Student: The target is a DUF305 domain-containing protein from Pseudomonadota, with this sequence: MSLKILALAATLALSATPLFAEDAQMDMSKPMGDHSASSHAFAEANAKMHKDMMLKYSGDTDVDFVRGMIPHHQGAIDMAKIELQYGKDPEIRKLAEAVIKAQEAEIADMQAWLKAHGK

The starting nanobody is: QVQLVESGGGLAKPGGSLRLSCVATGTTRPLQLAGWYRQAPGKDRELVAEIFLTGIKFYADSVKGRFTISRDDAKNAVYLQMSDLKSEDTAVYYCNIYIPKPGSSEYDFDGYWGQGTRVTVSS

How does it sit?

Tutor: Against a helical stretch. Both the complexes and the binding outcomes are computed predictions, not measurements. Numbering runs sequentially along each chain, without antibody conventions, and replacements are always the binder's.

In CDR1, Gln32 and Leu33 cover target Ala112. In CDR2, Phe52 meets target Asp109 and Trp113, while Thr54, like Gln32, hydrogen-bonds to that aspartate. In CDR3, Tyr98, Tyr107 and Phe109 spread along the target from Ile107 to Ala116, and Lys101 lies near target Lys115.

Student: Does p.Phe52Met/p.Lys57Ile favour or disfavour binding?

Tutor: It favours predicted binding and becomes the running best. Met52 keeps phenylalanine's contacts with target Asp109 and Trp113; position 57 makes no lasting contact either way. Binder Glu50 gains a hydrogen bond to target His117, and binder Leu53 a backbone one to target Asp109. Flexible methionine may let the loop settle closer.

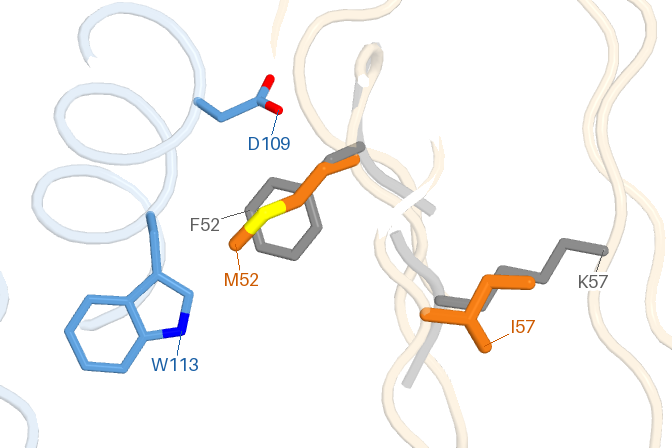
The p.Phe52Met/p.Lys57Ile site with target Asp109 and Trp113; old side chains are gray, new ones orange and target residues blue. In every panel, a dashed line is a polar contact in that particular model; the description keeps to bonds found in a majority of the models.

Student: How does affinity change with p.Leu33Glu/p.Thr54Ser?

Tutor: Predicted affinity falls sharply, and the mutant cannot be placed reliably. Leu33 covered target Ala112, and Thr54 touched target Ala105 and Asp109. Burying a carboxylate against alanine could be costly.

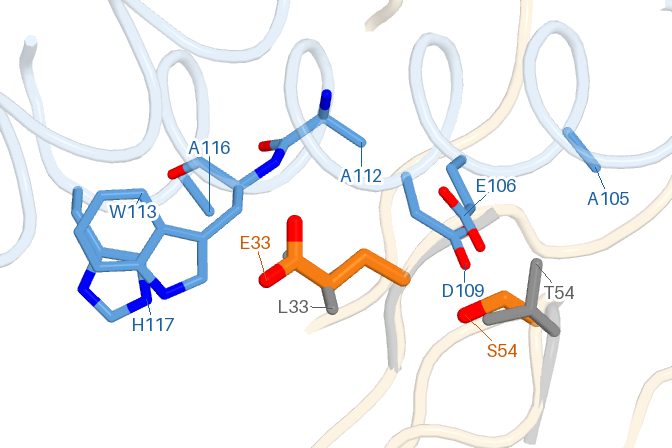
The p.Leu33Glu/p.Thr54Ser mutant overlaid on the earlier pose, with target Ala105, Asp109 and Ala112.

Student: True or false: p.Leu33Thr/p.Tyr107Met would cost some binding.

Tutor: True, much predicted binding is lost, and the pose is uncertain. Threonine shortens the side chain over target Ala112, and methionine removes the ring against target Ile107, Ala108 and Gln111. Either could loosen the fit.

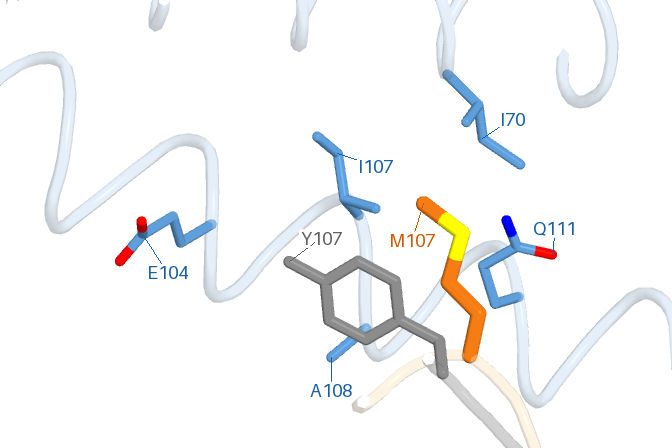
The p.Tyr107Met replacement overlaid on the earlier pose, with target Ile107, Ala108 and Gln111.

Student: Is p.Gln32His/p.Met52Thr/p.Thr54Phe/p.Tyr107Met stronger than the running best?

Tutor: No, it is predicted to be far weaker, with no dependable placement. Three of the replaced residues surrounded target Asp109, two hydrogen-bonding to it, so that cluster may be disrupted.

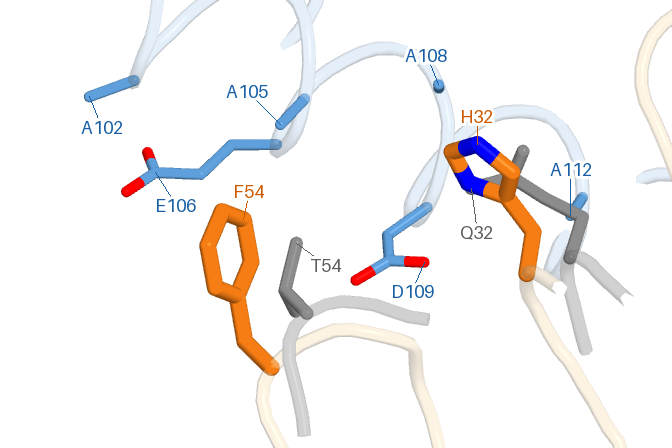
The p.Thr54Phe and p.Gln32His replacements with target Ala105, Ala108 and Asp109.

Student: Does p.Thr54Val/p.Tyr98Asp/p.Tyr107Leu/p.Phe109Leu favour binding?

Tutor: It strongly disfavours predicted binding, and no convincing pose emerges. Three aromatic rings that lay along the helix go at once, as does the threonine hydroxyl beside target Asp109. Their effects cannot be separated.

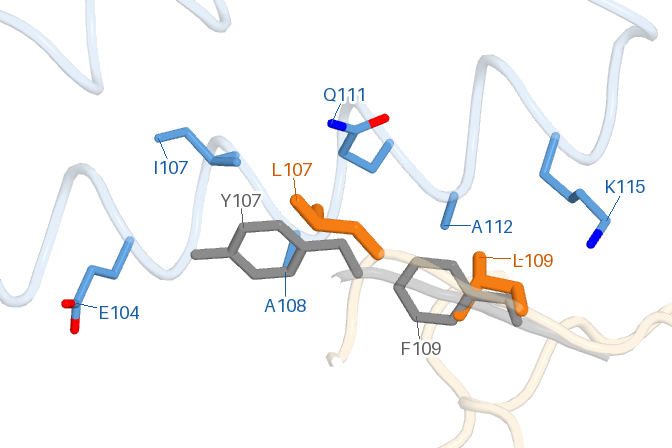
The p.Tyr107Leu and p.Phe109Leu replacements overlaid on the earlier pose, with target Ala108, Gln111 and Ala112.

Student: What happens to affinity with p.Gln32Asn/p.Leu53Arg?

Tutor: Predicted affinity falls. Asn32 still touches target Ala112 but loses target Ala108 and the hydrogen bond to target Asp109, probably because it is one carbon shorter. Arg53 keeps leucine's backbone bond. A salt bridge that the running best makes between binder Asp108 and target Lys115 also goes.

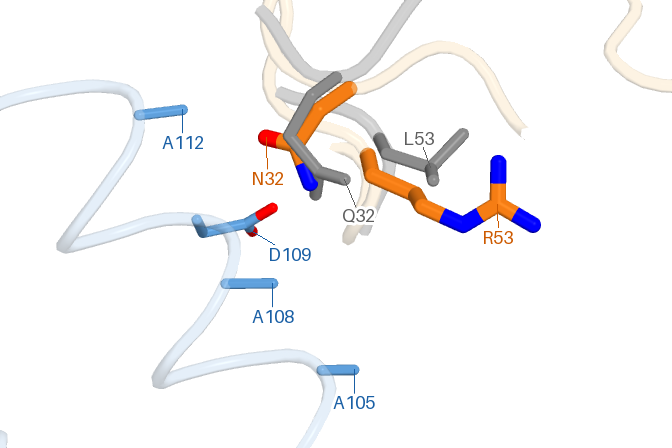
The p.Gln32Asn/p.Leu53Arg replacements with target Ala108, Asp109 and Ala112.

Student: True or false: p.Leu31Ile/p.Glu106Lys would cost some binding.

Tutor: False; it gains predicted binding and becomes the running best. Binder Glu106 had no steady partner, whereas lysine forms a salt bridge with target Glu104. That plausibly outweighs losing the bridge from binder Asp108 to target Lys115. Position 31 stays out of contact.

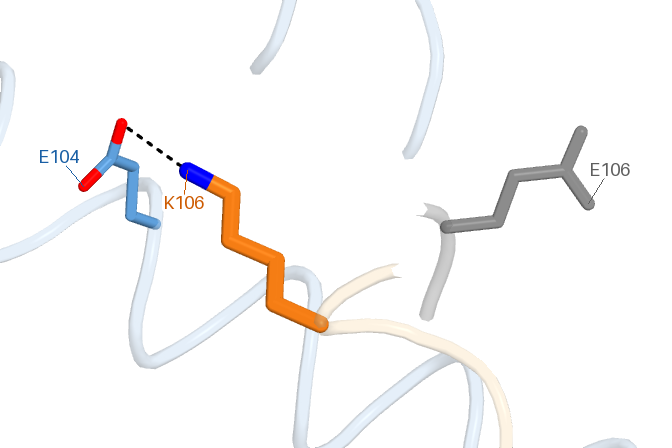
The p.Glu106Lys replacement with target Glu104, the old binder overlaid on the new pose.

Student: Is p.Thr54Lys/p.Tyr98Phe/p.Tyr107Asn/p.Asp108Asn a stronger binder?

Tutor: No, far weaker in the prediction. Lys54 keeps the backbone bond to target Asp109 but loses threonine's side-chain bond. Asn107 hydrogen-bonds to target Gln111 but gives up target Ile107. Phe98 preserves tyrosine's contacts, Asn108 has no stable partner, and binder Lys106 loses its bridge. The new bond apparently cannot offset these losses.

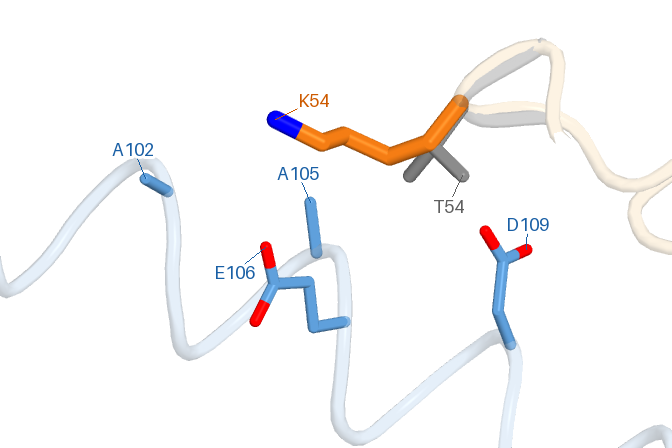
The p.Thr54Lys replacement with target Ala105 and Asp109.

Student: Is binding favoured by p.Leu33His/p.Glu50Asp/p.Leu53Val/p.Tyr98Phe?

Tutor: The prediction strongly disfavours it and leaves the pose unresolved. Leu33 touches both target Ala112 and Trp113 in the running best, a patch that polar histidine may suit poorly. Aspartate may also be too short for Glu50's bond to target His117.

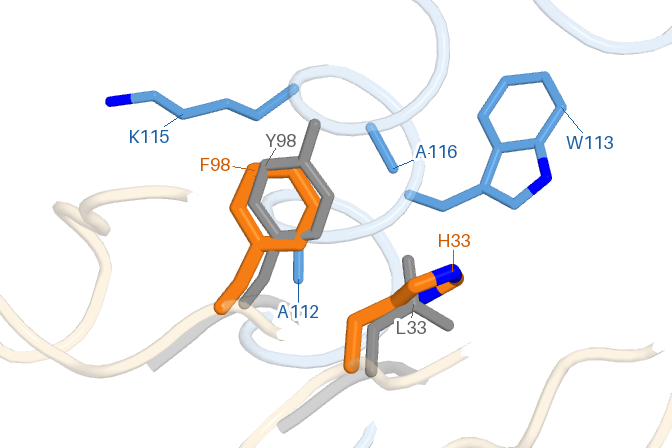
The p.Leu33His and p.Tyr98Phe replacements with target Ala112, Trp113, Lys115 and Ala116.

Student: How does affinity respond to p.Tyr98Glu/p.Tyr107Lys?

Tutor: Predicted affinity falls. Glu98 keeps tyrosine's contacts and adds a salt bridge to target Lys115, but Lys107 retains only target Gln111, leaving target Ile107 and Ala108. Binder Lys106 loses its bridge and binder Phe109 its backbone bond. An added charge pair seems insufficient compensation.

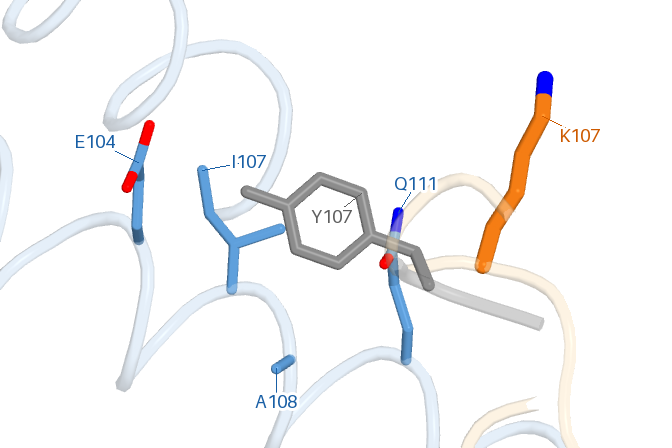
The p.Tyr107Lys replacement with target Glu104, Ile107, Ala108 and Gln111.

Student: True or false: p.Gln32Leu/p.Leu33Phe/p.Leu53Arg/p.Tyr107Asn would cost some binding.

Tutor: True, the predicted loss is large, and no trustworthy pose results. Leucine cannot make Gln32's hydrogen bond to target Asp109, phenylalanine may crowd target Ala112, and asparagine offers target Ile107 little nonpolar surface.

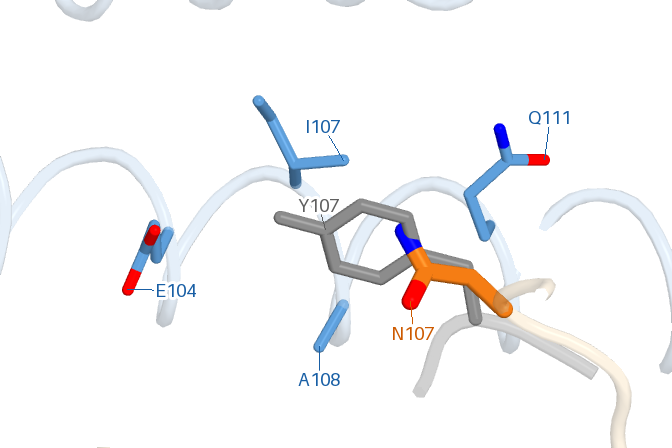
The p.Tyr107Asn replacement overlaid on the earlier pose, with target Ile107, Ala108 and Gln111.

Student: Does p.Leu53Arg/p.Lys101Ala/p.Ser105Gly/p.Asp110Glu bind more strongly than the running best?

Tutor: Yes, it is predicted stronger and becomes the running best. Ala101 removes a positive charge near target Lys115, and binder Asp108 regains its bridge to that lysine. Arg53 keeps the backbone bond to target Asp109, while positions 105 and 110 stay out of contact. Relieved repulsion is a plausible cause, though no mutant isolates it.

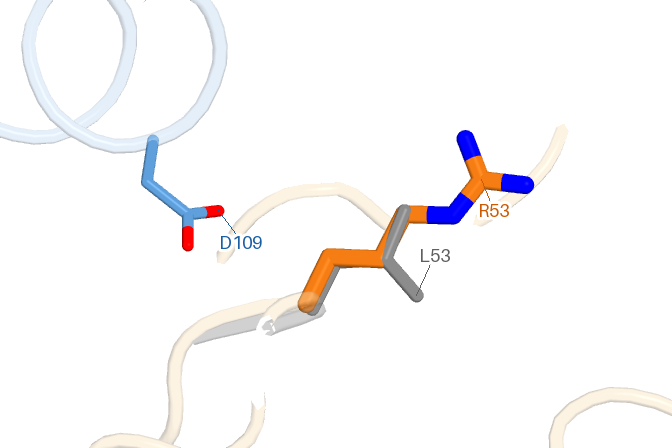
The p.Leu53Arg replacement with target Asp109.

Student: Does p.Tyr107Phe/p.Phe109Leu favour or disfavour binding?

Tutor: It strongly disfavours predicted binding. Phe107 keeps all of tyrosine's contacts. Leu109 holds target Ala112 and the backbone bond to target Lys115 but loses target Ala108 and Gln111, and binder Asp108's bridge disappears. The smaller side chain at 109 is the likelier cause.

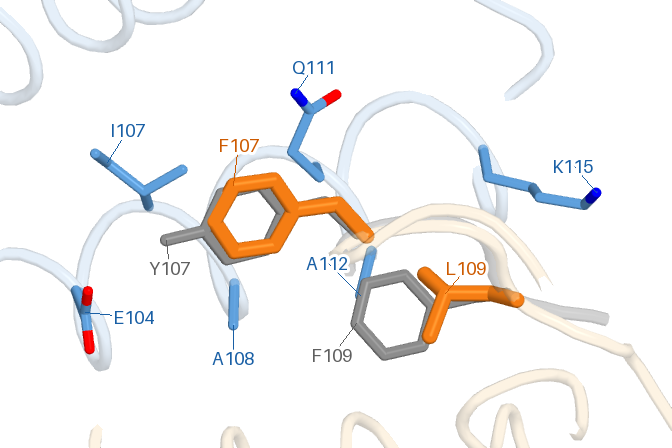
The p.Tyr107Phe/p.Phe109Leu replacements with target Ile107, Ala108, Gln111 and Ala112.

Student: What does p.Arg53Asn/p.Thr54Leu/p.Tyr98Gln/p.Tyr107Phe do to affinity?

Tutor: Predicted affinity holds about steady, and the running best stays. Asn53 and Leu54 keep their backbone bonds to target Asp109. Leu54 loses the side-chain bond but reaches target Glu106, Gln98 adds target Ala112, and Phe107 adds target Glu104. Broader contact may balance the lost bond and the loss of binder Asp108's bridge.

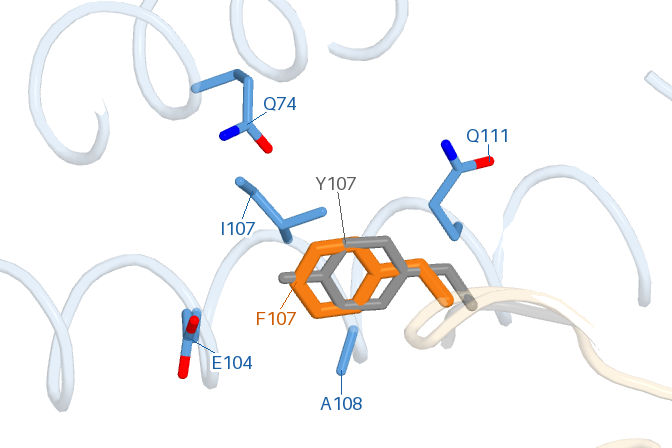
The p.Tyr107Phe replacement with target Glu104, Ile107, Ala108 and Gln111.

Student: True or false: p.Leu33Phe/p.Glu50Arg would cost some binding.

Tutor: True, predicted binding drops steeply. Arg50 only grazes target His117, where glutamate made a hydrogen bond. Phe33 adds target Ala116, but binder Gln32 leaves target Ala112, binder Met52 leaves target Trp113, and binder Asp108's bridge breaks. The larger side chains may displace their neighbours.

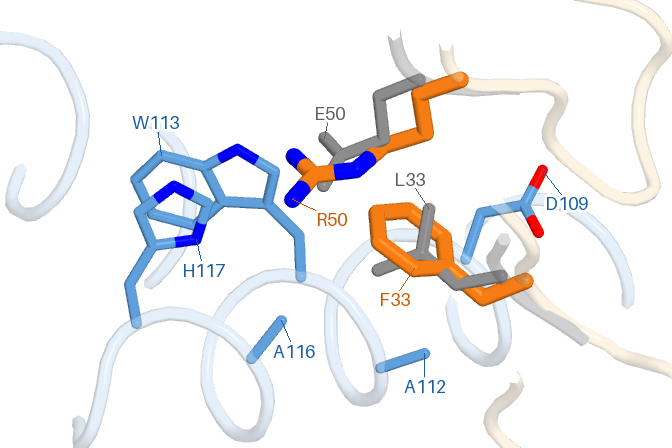
The p.Leu33Phe/p.Glu50Arg replacements with target Ala112, Trp113, Ala116 and His117.

Student: Is p.Thr54Phe/p.Phe109Tyr stronger than the running best?

Tutor: No, it is predicted to be much weaker. Phe54 loses the side-chain bond to target Asp109. Tyr109 hydrogen-bonds to the backbone of target Ala108, but its own backbone bond to target Lys115 goes, as does binder Asp108's bridge. Accommodating the hydroxyl may shift the loop.

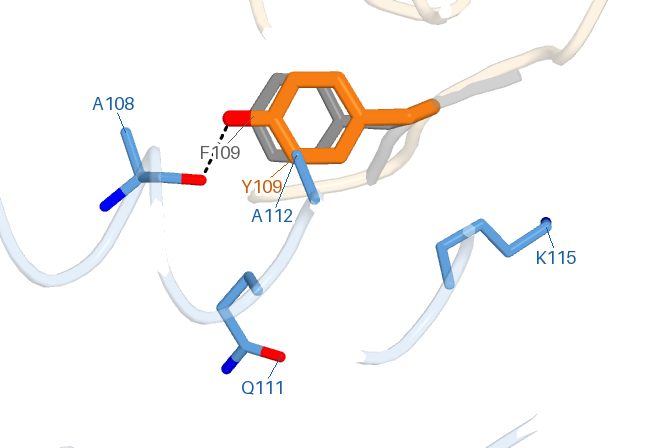
The p.Phe109Tyr replacement with target Ala108, Gln111, Ala112 and Lys115.

Student: Does p.Leu33Ile/p.Met52Val/p.Arg53Tyr/p.Tyr98Trp favour binding?

Tutor: It heavily disfavours predicted binding, and the placement is unreliable. Leu33 and Met52 both met target Trp113. Isoleucine and valine are also nonpolar, but branch near the backbone and may fit poorly. The two new rings could contribute too.

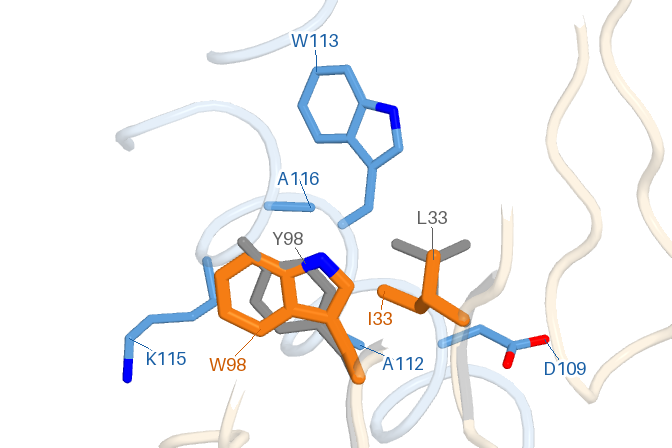
The p.Tyr98Trp and p.Leu33Ile replacements overlaid on the earlier pose, with target Ala112, Trp113 and Lys115.

Student: How does affinity change with p.Gln32Val/p.Asp108Glu?

Tutor: Predicted affinity falls sharply. Val32 touches only target Ala108, losing target Ala112 and the bond to target Asp109. Glu108 keeps aspartate's charge but not its bridge to target Lys115, suggesting that length matters. Binder Lys106 also comes near the like-charged target Lys81.

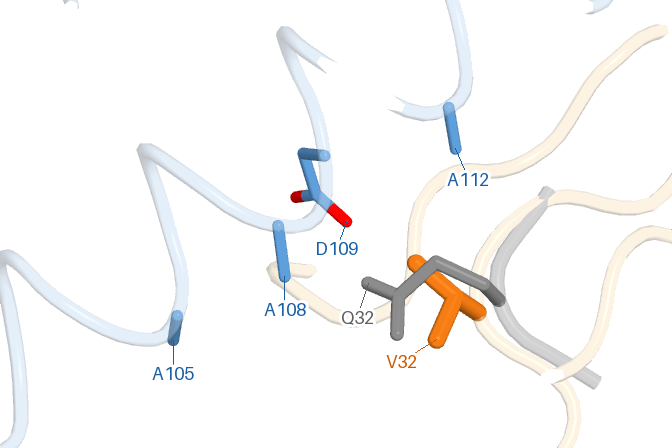
The p.Gln32Val replacement with target Ala108, Asp109 and Ala112.

Student: Which design is best overall?

Tutor: The one carrying p.Leu31Ile/p.Phe52Met/p.Leu53Arg/p.Lys57Ile/p.Lys101Ala/p.Ser105Gly/p.Glu106Lys/p.Asp110Glu. It is predicted to bind far better than the start, with a moderately confident interface. Its sequence is: QVQLVESGGGLAKPGGSLRLSCVATGTTRPIQLAGWYRQAPGKDRELVAEIMRTGIIFYADSVKGRFTISRDDAKNAVYLQMSDLKSEDTAVYYCNIYIPAPGSGKYDFEGYWGQGTRVTVSS

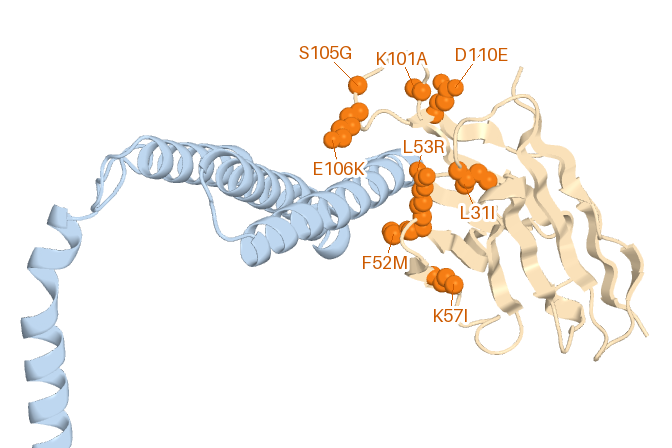
The whole final complex, with target pale blue, binder pale orange and side chains differing from the start as orange spheres.

Student: What does this target want from a binder?

Tutor: The predictions favour close nonpolar cover of the helix: binder Leu33 and Met52 against target Trp113, Phe109 over target Ala108 and Ala112, and tyrosine or phenylalanine at 107 against target Ile107. They favour hydrogen bonds from binder Gln32 and the backbone at 53 and 54 to target Asp109, and from binder Glu50 to target His117. Charges should complement, with binder Lys106 facing target Glu104, binder Asp108 facing target Lys115, and no lysine at 101.

Binder positions 53, 54 and 98 allow some variety. The predictions argue against replacing binder Gln32, Leu33, Glu50 or Phe109, or removing the ring at 107. Every such mutant fares worse, although each carries other replacements too, so these preferences remain inferences.